Designing an antibody Fv against a Bacillales phosphopantetheine-binding protein

An arginine stands out on one helix of this phosphopantetheine-binding protein from Bacillales, a positive charge beside a hydrophobic patch and several acidic residues. The binder directed at this site is an antibody Fv. All structures and outcomes here come from computation, and none has been checked at the bench.

Target: MNINVMDVLLEIIKKYYKQSSDIEINKNTKIKTLKFDSISFIRIIVEIEERLNIQFDDDFLLIEKYEILGDLEKYVLQKLNDSRT

Starting design: VH: EVQLQQSGPELVKPGASVKISCKASGYQSKYSHLHWVKQSHGKSLEWVGYTLMVPGLIGYNQKFKSKATLTLDNSSRTAYMELRSLTSEDSAVYYCVRIDITPPGKSGDYWGQGTTLTVSS VL: DIKMTQSPSSMYASLGERVTITCKASQGINNYVSWFQQKPGKSPKTLIYRASYLVDGVPSRFSGSGSGQDYSLTISSLEYEDMGIYYCLQSGTLPLTFGAGTKLELK

Predicted complex (target, then binder):
């Protein structure tokens, strides 16, 4: 069964974003609008790594590396492809 | 096993600065945050800020941003907190504490032994 | 900032008694609660992390429970070495915030 990476990301991100918002979160969502602090963002990354059995490169632990959620998806897809070699 | 060793007690005069160190030893996840905590007389605890060695993040409690400067020395695995323009209200025990946010099966949070700062006129 | 309201502020209890200490957060914190013990003149020692996980080496008479805004630490059967001050700590949202503490004394 193939895993939809965006569906996994959306599930994880929704655990950590502020509860007062009813915004639609999709691949075009600007990550800054979710207003994660650094602890929350690292927790999101750790959960992605566990769920998908990948490891982020150190420089890509910075929220500033990603403008939109699609950028994070692209990076995760790249890491999944690398881990299959 | 993670251990945090802090520098020794400090007795200083008002207006001076002090630099407190916290050296980590043992295995640590790259996702472990090192936090600084002030415990004042009468038992209140306040968060000062954090450092994260990978990827090199530093953050502050806004209350302490003008008082404290947090730095890292990766080569010695040592974090530093400098407190400036000291007053008697800065007298406290300062702790470093490691919070590991890796998945379940972790050994929890680890505290340094504390550094007592006394600011005496 | 998230306020952690810890109760009681102090209590007396007998050996073997079941003891419960509570913390209420001013908003949801997703179980990112630690409980730690501090004895006079000593550094803190964490007992419970993520609301309910026991730190290795901590006696099994300690347990944590709760979710959302409401959390508790329980000592199932109080022992002499359990005297001290207990604190909750939330790490769900920066800044980190602490309960005011509960002083546990032998009756």
């Amino acid at each position: 069964m193939n895993i939809n990476v965006m569906d996994v990301l959306l599930e994880i991100i929704k655990k950590y974003y502020k509860q007062s918002s009813d915004i639609e979160i999709n691949k075009n969502t600007k990550i800054k609008t979710l207003k994660f602090d650094s602890i929350s963002f690292i927790r999101i990354i750790v959960e992605i790594e566990e769920r998908l059995n990948i490891q982020f490169d150190d420089d890509f632990l910075l929220i500033e590396k990603y403008e939109i959620l699609g950028d994070l998806e692209k990076y995760v897809l790249q890491k999944l492809n690398d881990s299959r070699t | 096993e993670v251990q945090l060793q802090q520098s020794g007690p400090e007795l200083v005069k008002p207006g001076a600065s002090v630099k407190i160190s916290c050296k980590a030893s043992g295995y640590q996840s790259k996702y472990s945050h090192l936090h600084w905590v002030k415990q004042s007389h009468g038992k209140s605890l306040e968060w000062v800020g954090y450092t994260l060695m990978v990827p090199g993040l530093i953050g502050y409690n806004q209350k302490f941003k003008s008082k404290a400067t947090l730095t890292l020395d990766n080569s010695s695995r040592t974090a530093y907190m400098e407190l400036r323009s000291l007053t008697s209200e800065d007298s406290a025990v300062y702790y470093c504490v490691r919070i590991d946010i890796t998945p379940p099966g972790k050994s929890g949070d680890y505290w340094g032994q504390g550094t007592t700062l006394t600011v005496s006129s | 900032d998230i306020k952690m309201t810890q109760s009681p502020s102090s209590m007396y209890a007998s050996l073997g008694e079941r003891v419960t200490i509570t913390c209420k957060a001013s908003q949801g914190i997703n179980n990112y609660v630690s409980w730690f013990q501090q004895k006079p003149g000593k550094s803190p020692k964490t007992l419970i992390y993520r609301a309910s996980y026991l730190v290795d080496g901590v006696p099994s008479r300690f347990s944590g429970s709760g979710s959302g805004q409401d959390y508790s630490l329980t000592i199932s059967s109080l022992e002499y070495e359990d005297m001290g001050i207990y604190y909750c700590l939330q790490s769900g949202t920066l800044p980190l915030t602490f309960g005011a503490g509960t002083k546990l004394e032998l009756k």

Binder residues are marked heavy or light, and all others belong to the target. Numbering runs sequentially along each chain and follows no antibody scheme. At the start, the heavy loops cover the patch formed by I39, I42, V46, L61 and L62, while heavy I101, light Y32 and light S91 meet the arginine, R43. Each candidate is built on the best design so far, called the baseline, and compared with it.

1. Heavy H33F, heavy P55I and light G92D come together. Heavy H33 in CDR-H1 rests on I39 and I42, heavy P55 in CDR-H2 lies against L61 and L62, and light G92 in CDR-L3 grazes S40 and R43. The set is predicted to outperform the starting design and becomes the baseline. Heavy F33 keeps the same partners, heavy I55 extends to D58, and light D92 forms a salt bridge with K18. Heavy V54 eases off D58, and light N30 loses its hydrogen bond to the K15 backbone. Fuller hydrophobic packing and the new charge pair may both help, but no mutation can be credited alone.

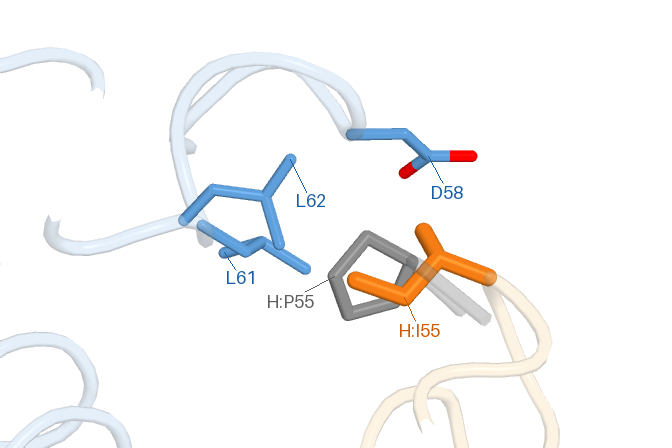
Heavy P55I is shown with D58, L61 and L62, with the old side chain gray, the new one orange and target residues blue. These views use one predicted model apiece and draw its polar contacts as dashes; the text follows the consensus of the predictions, so the two can differ.

2. Heavy S107E changes a CDR-H3 serine that has no lasting contact with the target. The binder ends up binding better in the model, and the mutation is kept. The glutamate finds no steady partner either, so the contacts do not explain the gain.

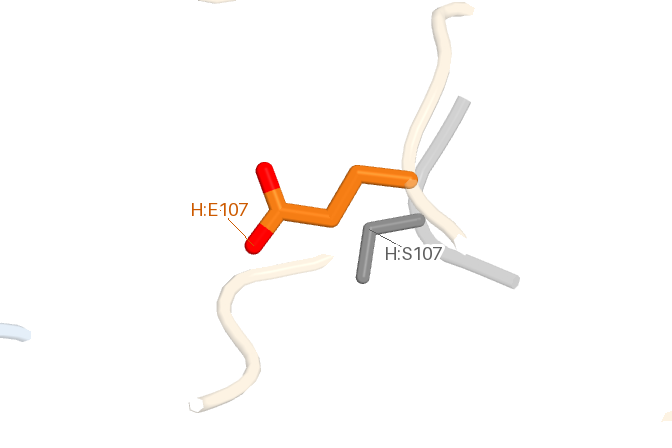
Heavy S107E is shown, with no target residue close enough to draw.

3. Heavy V54I enlarges a CDR-H2 valine that only brushes D58 and L61. By prediction it probably impairs binding, so valine stays. Isoleucine does settle against both residues, but the added contact brings no benefit, perhaps because the extra bulk strains the loop.

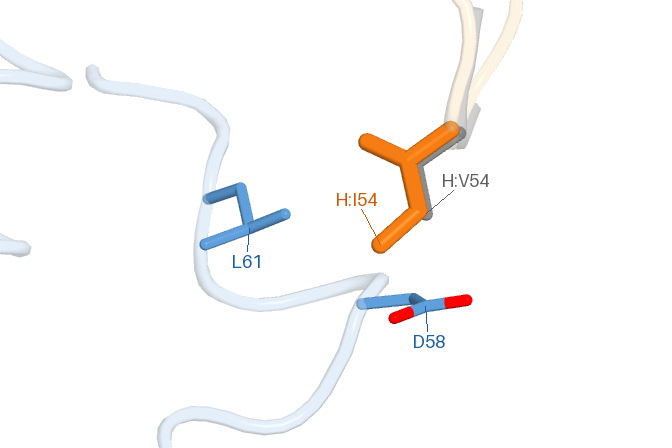
Heavy V54I is shown with target D58 and L61.

4. This candidate combines heavy K30R, heavy G56S and light N31G. In the baseline, heavy K30 in CDR-H1 forms a salt bridge with E49 and a hydrogen bond to the F56 backbone, while heavy G56 in CDR-H2 and light N31 in CDR-L1 have no stable partners. Given these mutations, the model expects diminished binding, and they are dropped. Heavy R30 retains the lysine's interactions, adds a salt bridge to D58 and leans on Q55, and the other new residues stay unengaged. The contacts leave the loss unexplained, and any of the mutations could be responsible.

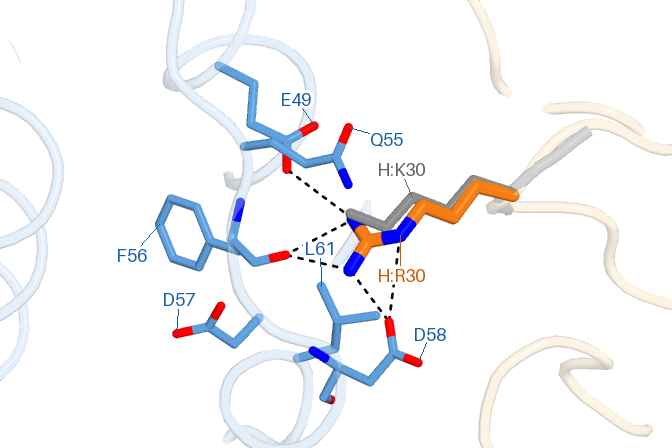
Heavy K30R is shown with target residues including E49, Q55, F56 and D58.

5. Heavy T102G and heavy P104G in CDR-H3 are joined by light V33L in CDR-L1. Heavy T102 skims V46, and the other two make no steady target contact. The variant is predicted to preserve affinity, and the baseline stands. The backbone of heavy G104 now hydrogen-bonds to E50, while heavy G102 and light L33 have no lasting partners. The flexibility of two glycines may offset the new bond.

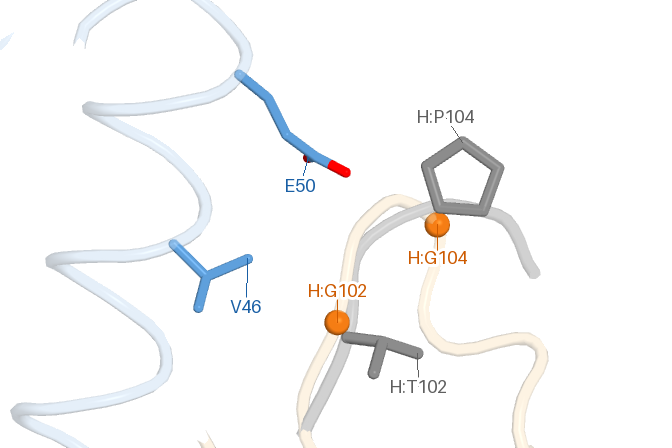
Heavy P104G and heavy T102G are shown with target V46 and E50.

6. Heavy I55N puts a polar amide where isoleucine lies against D58, L61 and L62. The modelled interaction loses strength against the baseline, so isoleucine remains. Asparagine hardly reaches those residues, and heavy K30 gains packing on E49 but loses its bond to the F56 backbone. The target's leucines likely favor a nonpolar neighbor.

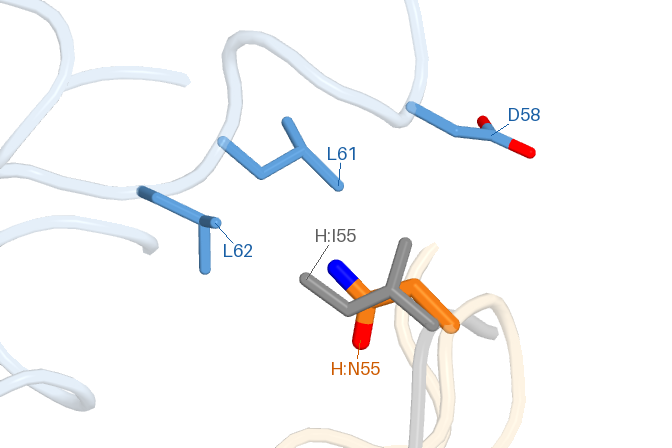
Heavy I55N is shown with target D58, L61 and L62.

7. Heavy K30T replaces the lysine that reaches E49 and the F56 backbone. The candidate is predicted to underperform the baseline and is set aside. Threonine holds no steady contact, probably because it is too short and lacks the charge to pair with a glutamate.

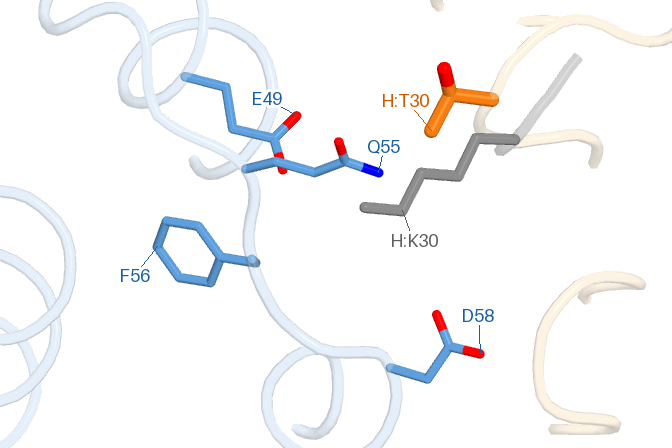
Heavy K30T is shown with target E49, Q55, F56 and D58.

8. Heavy Q28T alters a CDR-H1 glutamine with no regular target partner. In the model the binder ends up binding about as well as before, and the baseline is unchanged. Threonine is equally unengaged, which suggests that this position contributes little to the interface.

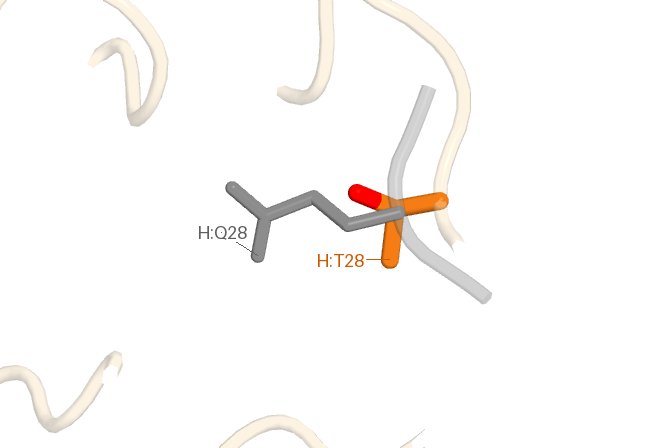
Heavy Q28T is shown, with no target residue near enough to draw.

9. Heavy Y31L replaces a CDR-H1 tyrosine that nestles among I42, V46, E49 and L61 and hydrogen-bonds to E49. The prediction is that it impairs binding severely, so tyrosine stays. Leucine retains only I42 and L61, although heavy K30 picks up a salt bridge with D58. The tyrosine ring likely spans the hydrophobic patch while delivering a hydroxyl to its acidic edge, which leucine cannot do.

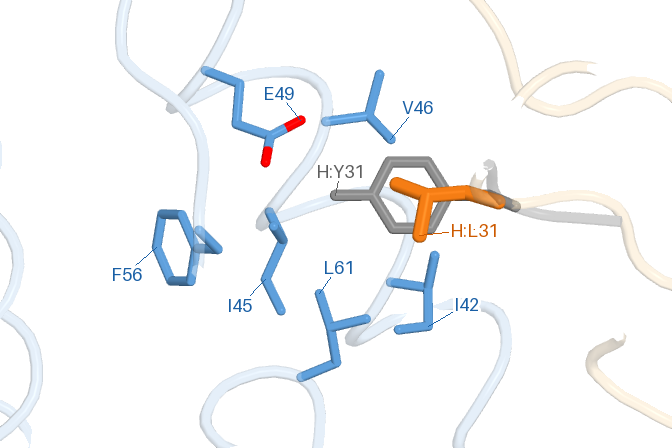
Heavy Y31L is shown with target residues including I42, V46, E49 and L61.

10. Heavy I99H changes a CDR-H3 isoleucine that makes no sustained target contact. Given this mutation, the model expects improved binding, and the candidate becomes the baseline. Histidine only grazes I39 and R43, but heavy E107 now forms a salt bridge with R43. The benefit may be indirect, with a more polar neighbor helping the glutamate settle beside the arginine.

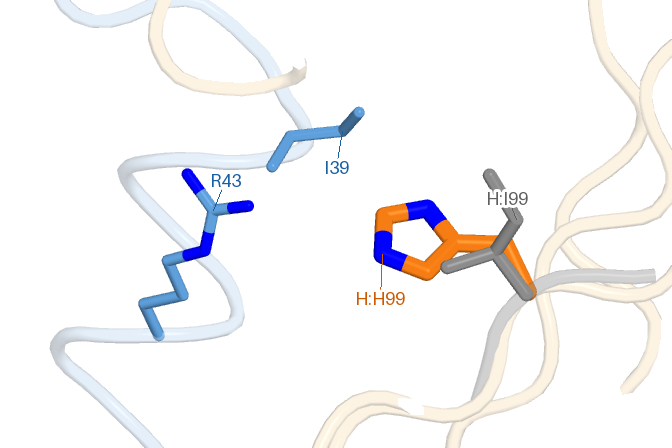
Heavy I99H is shown with target I39 and R43.

11. Heavy T102L places a larger, nonpolar side chain where threonine skims V46. The variant is computed to be affinity-preserving and is not carried forward. Leucine touches V46 just as lightly, so it probably buries little extra surface.

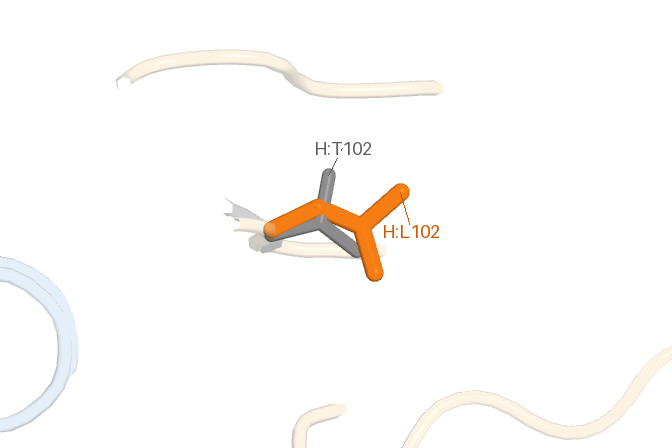
Heavy T102L is shown, with no target residue within drawing range.

12. Heavy P104H replaces a proline that is now in glancing contact with E50. The predicted interaction keeps the strength of the baseline, which stays in place. Histidine hydrogen-bonds to E50, as the glycine backbone does in candidate 5, again without a gain. A bond here may do little more than replace one to water.

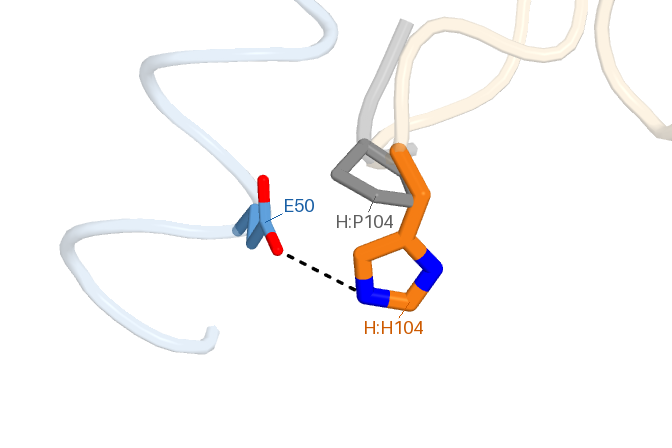
Heavy P104H is shown with target E50.

13. Heavy H99E puts an acid in place of the histidine that grazes I39 and R43. The candidate underperforms the baseline in the model, and histidine is retained. Heavy E99 forms a salt bridge with R43, but heavy E107 loses its own. The glutamates probably compete for the arginine and repel each other.

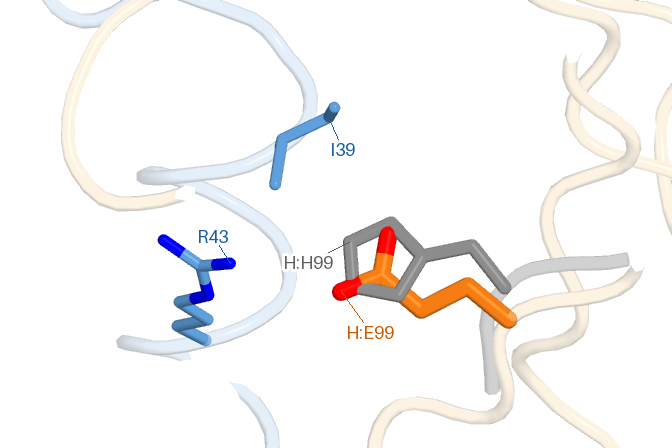
Heavy H99E is shown with target I39 and R43.

14. Heavy P103T changes a CDR-H3 proline that sits against V46 and E50. The binder is predicted to end up binding about as well as before, so proline stays. Threonine makes only faint contact with those residues, while heavy P104 comes to rest on V46 and E47. The neighbor may make up for the lost packing.

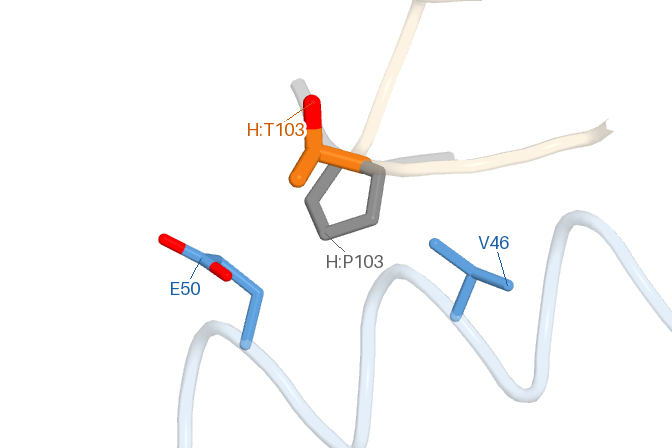
Heavy P103T is shown with target V46 and E50.

15. Heavy Y31L, heavy Y50R and light Y32W each replace a tyrosine. Heavy Y31 contacts I42, V46, E49 and L61, heavy Y50 in CDR-H2 touches and hydrogen-bonds to S38, and light Y32 in CDR-L1 lies against R43. Together they are predicted to impair binding greatly, and none is kept. Heavy L31 again gives up V46 and E49, heavy R50 keeps only the hydrogen bond, and light W32 adds Y16. Heavy K30 trades its E49 salt bridge for one with D58, heavy I55 loses L61, and light N30 regains the K15 backbone. Heavy Y31L is very costly alone, so it likely explains much of the loss, leaving the other mutations' effects unresolved.

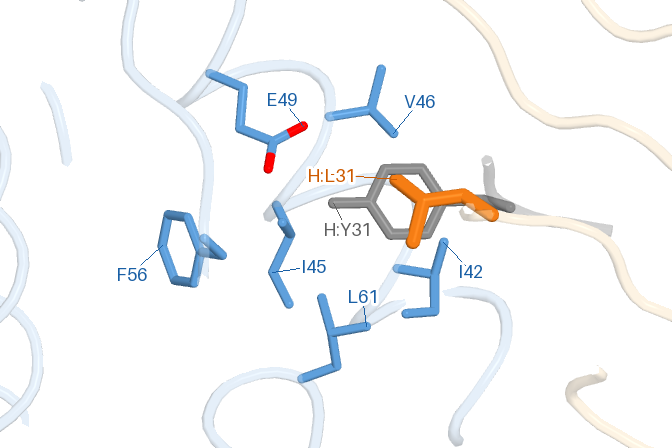
Heavy Y31L is shown with target I42, I45, V46, E49, F56 and L61.

The best design overall is candidate 10, which carries heavy H33F, P55I, I99H and S107E together with light G92D. It is predicted to bind far better than the starting design, and its interface is modelled with confidence.

Final design: VH: EVQLQQSGPELVKPGASVKISCKASGYQSKYSFLHWVKQSHGKSLEWVGYTLMVIGLIGYNQKFKSKATLTLDNSSRTAYMELRSLTSEDSAVYYCVRHDITPPGKEGDYWGQGTTLTVSS VL: DIKMTQSPSSMYASLGERVTITCKASQGINNYVSWFQQKPGKSPKTLIYRASYLVDGVPSRFSGSGSGQDYSLTISSLEYEDMGIYYCLQSDTLPLTFGAGTKLELK

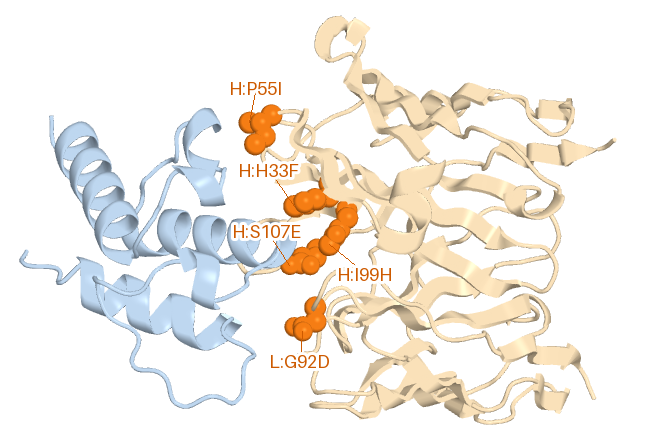
The whole final complex is shown with the target pale blue, the binder pale orange and the side chains that differ from the start as orange spheres.

For this target, the predictions favor nonpolar cover over the patch and matched polar partners around it. The clearest preference is for tyrosine at heavy 31, spanning I42, V46 and L61 and bonding to E49. Heavy 55 favors a hydrophobic side chain such as isoleucine against L61 and L62, and heavy 30 favors a long, positive lysine reaching E49 and the F56 backbone. R43 is best served by a glutamate at heavy 107 with histidine at heavy 99, alongside heavy I101, light Y32 and light S91. Heavy F33 on I39 and I42 and light D92 beside K18 also belong to the favored design, though neither is tested alone.

The predictions argue against leucine at heavy 31, a short neutral residue at heavy 30, a polar one at heavy 55, extra bulk at heavy 54 and a competing acid at heavy 99. The changes tried at heavy 28 and heavy 102 to 104 leave expected binding much the same, even when they add a hydrogen bond.